The target is an archaeal NTP transferase domain-containing protein, or possibly one domain of it, and the binder is a 120-residue nanobody.

Target sequence: MLGIVMAGGRSSRMGFEKQLINFGGLTLLDIACNAIMDAGLTCLVAVSKNAPKTMEYAISRYNCIITPGNGYSMDVSFILNLVGSPLITVPSDLPFIKKDHVLSMMRNFTGKSMAGVLLRDGKIVYTGINIVSNSIFDHLYFFEDYSLSLNLNTVKDLEILMKSI

Starting nanobody: QVQLQESGGGLVQPGGSLRLSCTASESTFELTAMGWYRQISGKERELVARIRFGDGSTDYSDSVKGRFTITRDNTKNTVYLQMNSLKRGDTAVYYCNAIFEKGPFELRIWGQGTQVTVSS

The site centres on a target strand, Cys64 to Thr67, with neighbouring loops and helices that carry Ile59, Asp75, Phe78 and Leu82. The nanobody meets it mainly through CDR3, with help from CDR1 and the framework. Numbering is sequential along each chain, not by an antibody scheme. All structures and outcomes here are computed rather than measured. Each candidate is built on and compared with the template, the best design so far.

What does Gly103→Glu do in the nanobody's CDR3?

Result: The candidate is predicted to bind better. Neither residue holds a steady contact with the target, so the contacts do not explain the gain, though replacing a flexible glycine may restrain the loop. Glu103 enters the template.

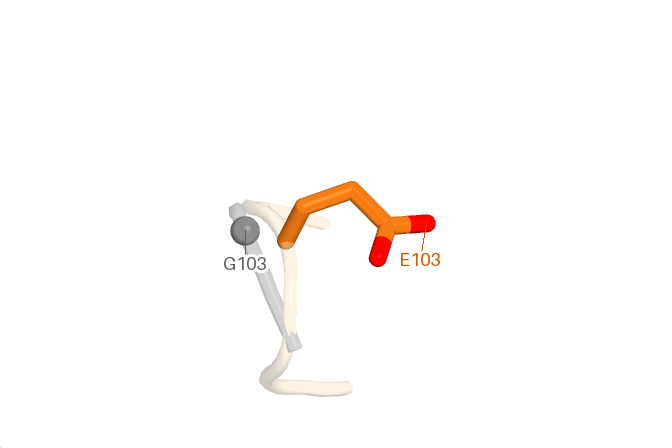
Gly103→Glu, with no target residue near enough to draw; close-ups show old side chains in gray, new ones in orange and target residues in blue. Each close-up shows one of several predicted models, with close polar atoms joined by dashes; only those that persist from model to model count as bonds in the text.

What about Thr28→Lys in CDR1 with Phe105→Tyr in CDR3?

Result: The pair is predicted to improve binding. Thr28 only grazes target Leu82, whereas the longer lysine packs against it. Tyr105 keeps the phenylalanine's contacts with target Ile65, Thr67, Pro68 and Phe78, gives up Leu82, and adds a hydrogen bond to Asp75, a natural partner for its hydroxyl. Binder Lys102 also gains contact with target Phe78. Either edit could contribute, and both are carried forward.

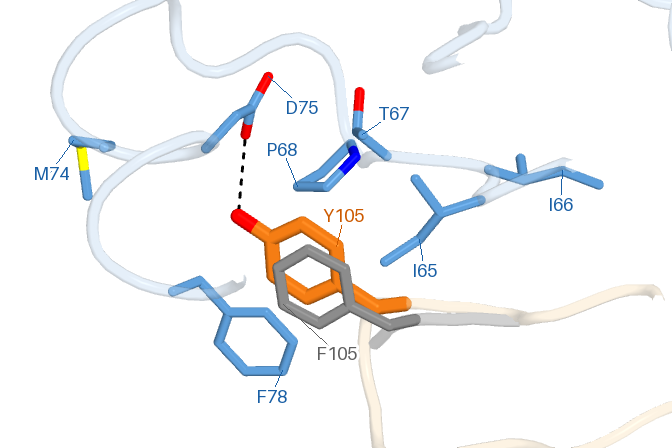
Phe105→Tyr among target Ile65, Thr67, Pro68, Asp75 and Phe78.

How do Lys28→Glu and Phe29→Val in CDR1 fare with Arg108→Ser in CDR3?

Result: This candidate is predicted to bind far worse. Glu28 loses target Leu82, and Val29 keeps Leu82 but no longer reaches Phe78. Ser108 retains the backbone hydrogen bond to target Cys64 without the arginine's packing on Ile59 and Ile66. Shorter side chains probably leave too much hydrophobic surface uncovered, although no single edit can be blamed. The template stands.

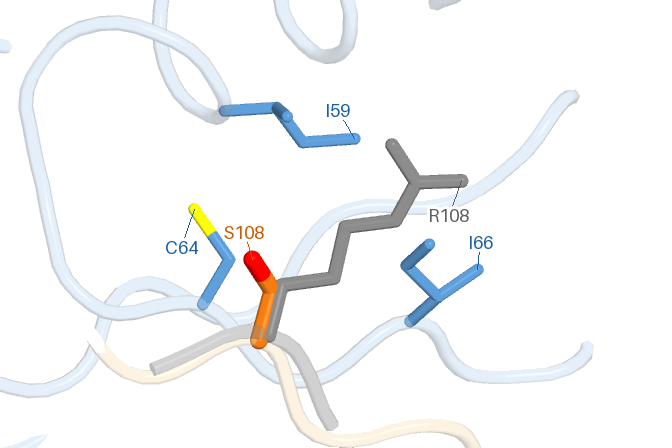
Arg108→Ser beside target Ile59, Cys64 and Ile66.

What happens with Arg108→Leu and Ile109→Tyr, neighbours in CDR3?

Result: Together they are predicted to be strongly deleterious. Leu108 holds on to target Ile59 and Cys64 but loses Ile66, while Tyr109 adds target Leu44 to the existing contact with Asn63. Binder Phe29 and Trp110 gain some packing, but the salt bridge from framework Glu44 to target Arg61 disappears. The bulkier pair may shift how the nanobody sits, and neither edit is kept.

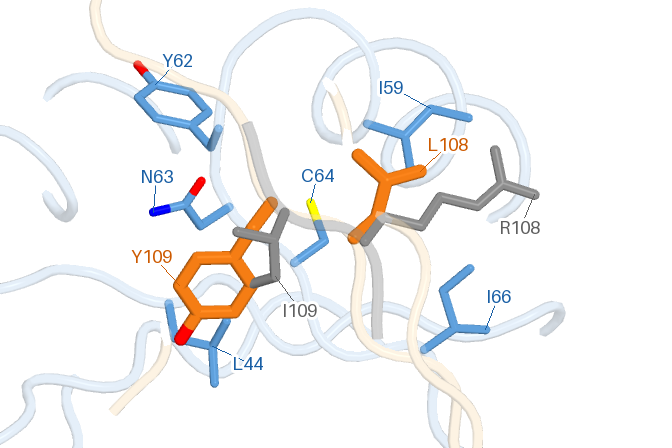
Arg108→Leu and Ile109→Tyr near target Leu44, Ile59, Asn63, Cys64 and Ile66.

What comes of pairing Glu30→Pro in CDR1 with Arg108→Ile?

Result: The candidate underperforms in silico. Ile108 reproduces the arginine's contacts with target Ile59, Ile66 and Cys64, and position 30 has no steady contact before or after. Binder Lys102, however, loses target Phe78. Proline may constrain CDR1 unfavourably, but its effect cannot be separated from the isoleucine's. The template is unchanged.

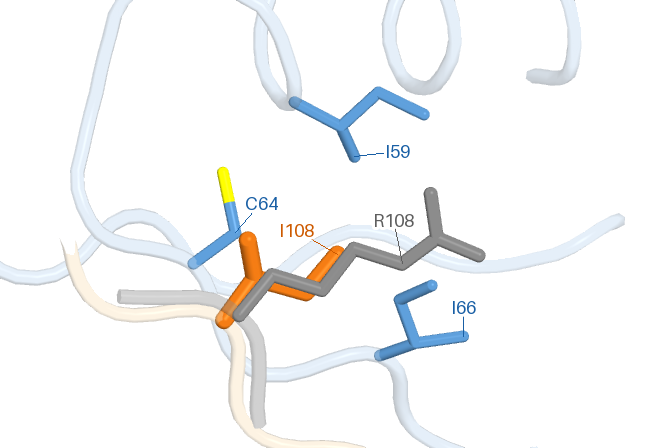
Arg108→Ile with target Ile59, Cys64 and Ile66.

And if Arg108→Ile comes with Ile99→Lys and Pro104→Asp, all in CDR3?

Result: The combination is predicted to be about neutral. Position 99 makes no steady contact either way, Asp104 rests on target Pro68 as the proline does, and Ile108 again preserves the arginine's contacts. New packing of binder Phe29 on target Ile65 and binder Glu103 on target Phe78 brings no net gain. These edits are not adopted.

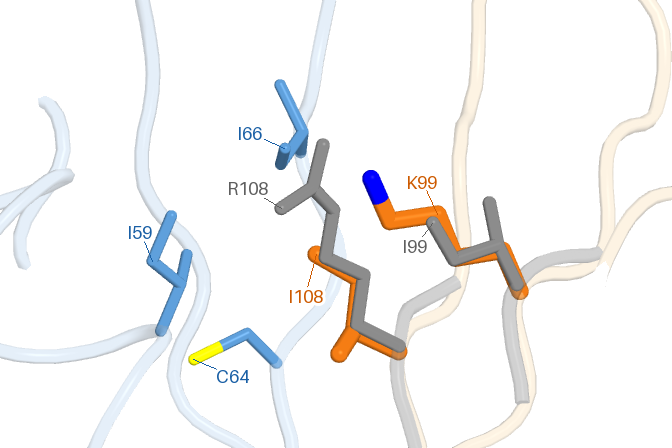
Arg108→Ile and Ile99→Lys, shown with target Ile59, Cys64 and Ile66.

What is the effect of Phe29→Tyr, Pro104→Ile and Glu106→Asp?

Result: They are predicted to impair binding severely. The candidate has no reliable modelled placement, so its contacts cannot be read. In the template, Phe29 lies on target Phe78 and Leu82, Pro104 on Pro68, and Glu106 pairs its backbone with Ile66 while packing against it. A hydroxyl on a hydrophobic patch, a loop without its proline or a shorter acid could each be responsible. The template stays.

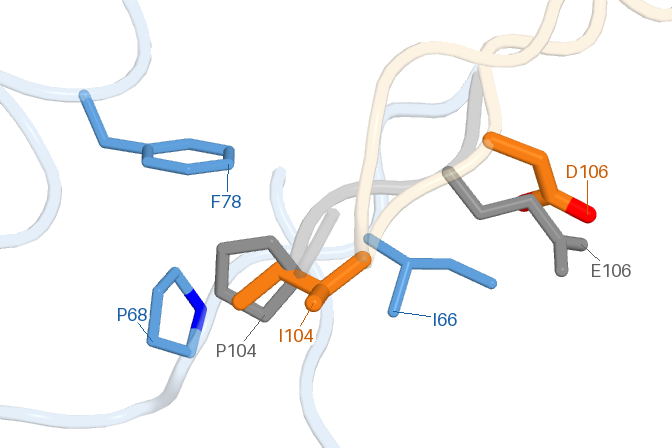
Pro104→Ile and Glu106→Asp near target Ile66, Pro68 and Phe78.

How does Lys28→Trp combine with Tyr105→Phe?

Result: Binding is predicted to be worse. Despite its size, Trp28 only brushes target Leu82, on which the lysine packs. Phe105 regains Leu82 but has no hydroxyl for target Asp75, and binder Lys102 loses target Phe78. More hydrophobic side chains do not seem to make up for these losses, and both edits are dropped.

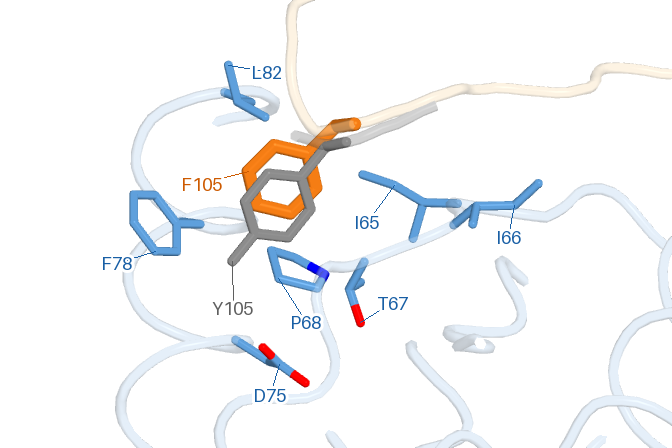
Tyr105→Phe among target Ile65, Pro68, Asp75, Phe78 and Leu82.

What follows from Phe29→Pro, Tyr105→Gln and Glu106→Asp?

Result: The candidate underperforms by a wide margin in silico, with no trustworthy position on the target. The edits remove both aromatic rings that lie against target Phe78 and shorten the side chain on Ile66, any of which could matter. Both candidates carrying Asp106 lack a reliable placement, but both also alter binder Phe29, so the cause stays open. Nothing is carried forward.

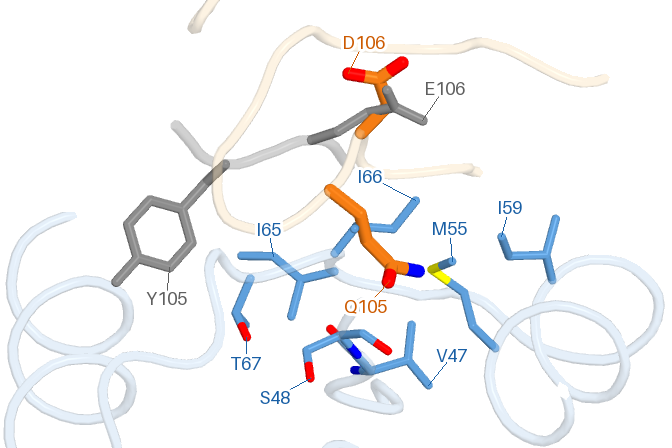
Tyr105→Gln and Glu106→Asp laid onto the template's pose, with target residues including Ile59, Ile65, Ile66 and Thr67.

What do Ile99→Lys, Glu101→Arg and Arg108→Ile do together in CDR3?

Result: This set is predicted to be beneficial. Positions 99 and 101 have no steady target contact before or after, and Ile108 keeps target Ile59 and Cys64 while losing Ile66, so the contacts do not account for the gain. The neutral candidate shares Lys99 and Ile108, which points to Arg101 or the retained Pro104, perhaps acting through loop shape or charge. All three edits join the template.

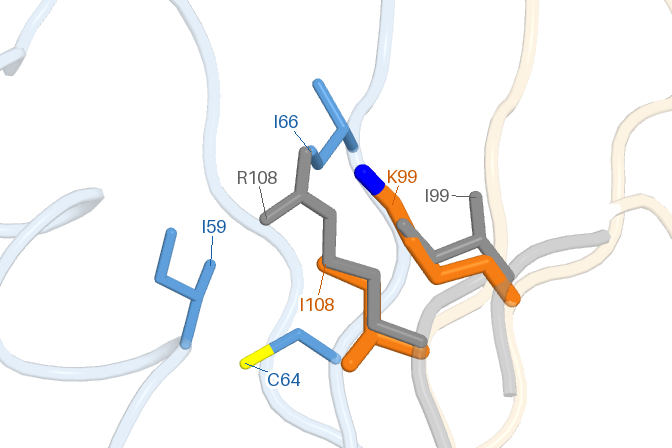
Arg108→Ile and Ile99→Lys, with target Ile59, Cys64 and Ile66 drawn.

What does Tyr105→Phe do on its own?

Result: It is predicted to impair binding. The ring still packs on target Ile65, Thr67, Pro68 and Phe78, and only the hydrogen bond to Asp75 goes. This isolates the hydroxyl and suggests that its bond to the carboxylate is valuable. Tyr105 remains.

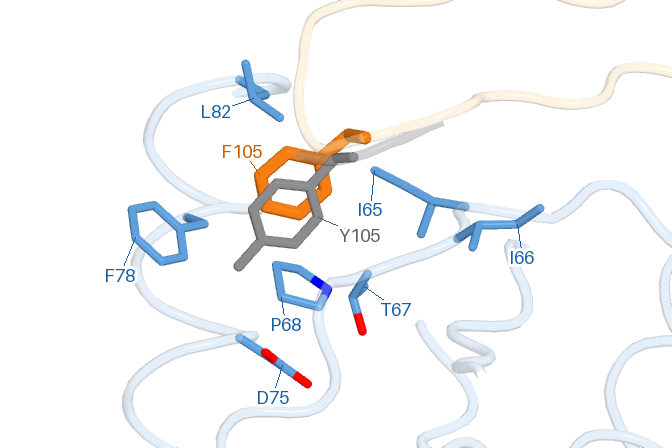
Tyr105→Phe beside target Ile65, Thr67, Pro68, Asp75 and Phe78.

How do Phe29→Trp in CDR1 and Leu107→Trp in CDR3 fare?

Result: The candidate is predicted to bind much worse. Trp29 adds target Ile65 to Phe78 and Leu82, but binder Lys28 loses its packing on Leu82. Where Leu107 sits firmly on target Leu44 and Ile65, Trp107 only skims them and Cys64. The large rings may crowd this surface, and the template keeps its smaller residues.

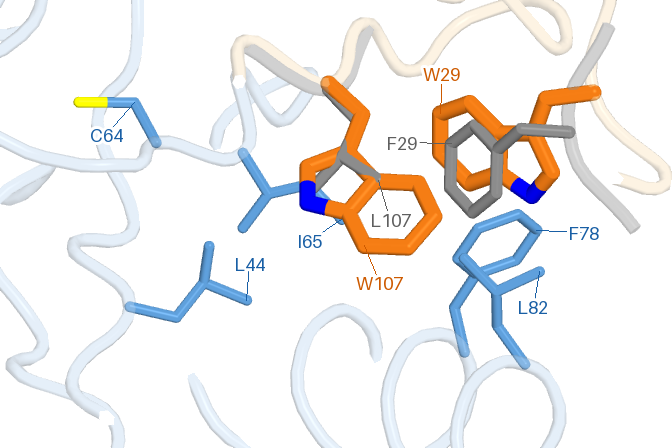
Phe29→Trp and Leu107→Trp near target Leu44, Ile65, Phe78 and Leu82.

What if Phe29→Trp is paired with Tyr105→Ala?

Result: The pair is predicted to be deleterious. Ala105 touches only target Phe78, giving up the other packing and the Asp75 bond. Trp29 trades target Phe78 for Ile65, and binder Pro104 moves from Pro68 to Phe78. Binder Lys28 loses both Leu82 and a hydrogen bond to the backbone of target Asn81. The neighbours appear to rearrange without replacing the tyrosine's contribution, and neither edit is kept.

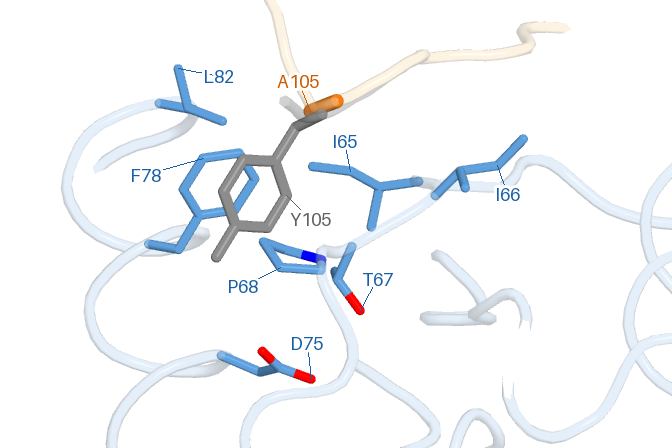
Tyr105→Ala among target Ile65, Thr67, Pro68, Asp75 and Phe78.

What is the effect of Tyr105→Met alone?

Result: Methionine underperforms in silico. It keeps target Ile65, Thr67 and Phe78 and reaches Ile79 and Leu82, but loses Pro68 and the Asp75 bond. Binder Pro104 picks up target Phe78, while binder Lys28 lets go of Asn81 and Leu82. The added hydrophobic contact apparently falls short of what is lost, so the template holds.

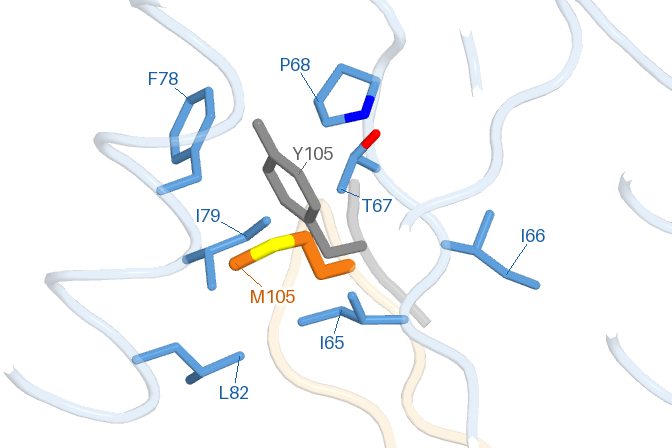
Tyr105→Met with target Ile65, Pro68, Phe78, Ile79 and Leu82.

What about Tyr105→Ile?

Result: This edit is predicted to make binding worse. Ile105 packs on target Ile65, Thr67, Phe78 and Leu82, and binder Pro104 gains Phe78, but the isoleucine misses Pro68 and cannot hydrogen bond to Asp75. As with phenylalanine and methionine, nonpolar packing alone seems insufficient. The tyrosine stays.

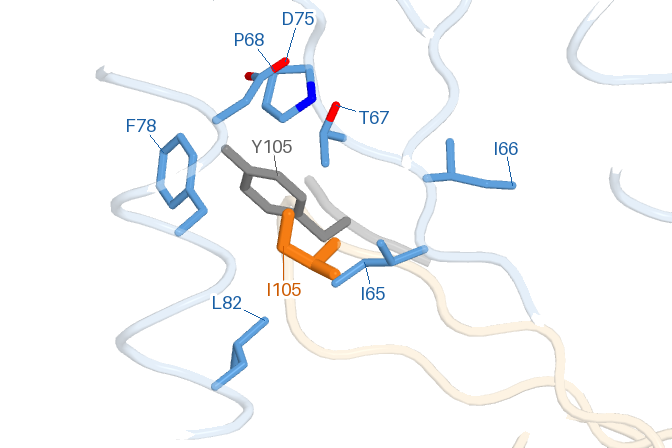
Tyr105→Ile among target Ile65, Pro68, Asp75, Phe78 and Leu82.

The best design overall carries Thr28→Lys, Ile99→Lys, Glu101→Arg, Gly103→Glu, Phe105→Tyr and Arg108→Ile. It is predicted to bind far better than the starting nanobody, with a confidently modelled interface.

Final nanobody: QVQLQESGGGLVQPGGSLRLSCTASESKFELTAMGWYRQISGKERELVARIRFGDGSTDYSDSVKGRFTITRDNTKNTVYLQMNSLKRGDTAVYYCNAKFRKEPYELIIWGQGTQVTVSS

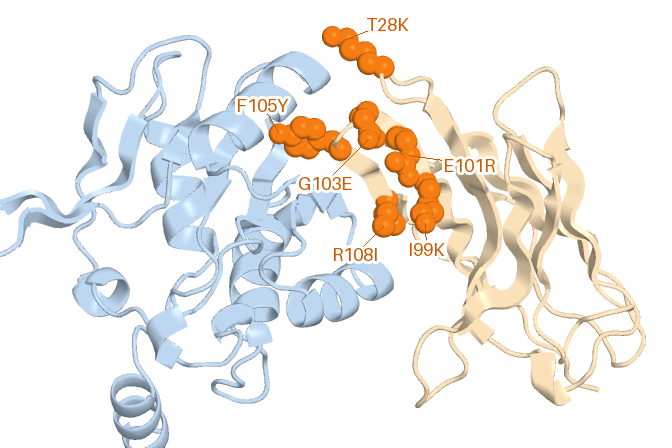
The whole final complex, with the target in pale blue, the binder in pale orange and side chains that differ from the start as orange spheres.

The predictions favor a CDR3 that runs along the target's strand, with backbone hydrogen bonds from binder positions 106 and 108 to target Ile66 and Cys64, while framework Trp110 bonds to target Ile59, Tyr62 and Asn63. The clearest side-chain preference is tyrosine at binder position 105, its ring against target Pro68 and Phe78 and its hydroxyl on Asp75.

Evidence elsewhere comes mostly from combined edits. It favors binder Lys28, Phe29 and Lys102 covering the target's Phe78 and Leu82 patch, Leu107 on target Leu44 and Ile65, and a side chain at 108 that reaches target Ile59, such as isoleucine or arginine. Binder Pro104, Glu106 and Ile109 are best retained, and CDR3 residues without steady contacts, such as Glu103, can still improve predicted binding. The predictions argue against losing the hydroxyl at 105, and more tentatively against tryptophan at 28, 29 or 107, tyrosine at 109, and shorter side chains at 29, 106 or, as with serine, 108.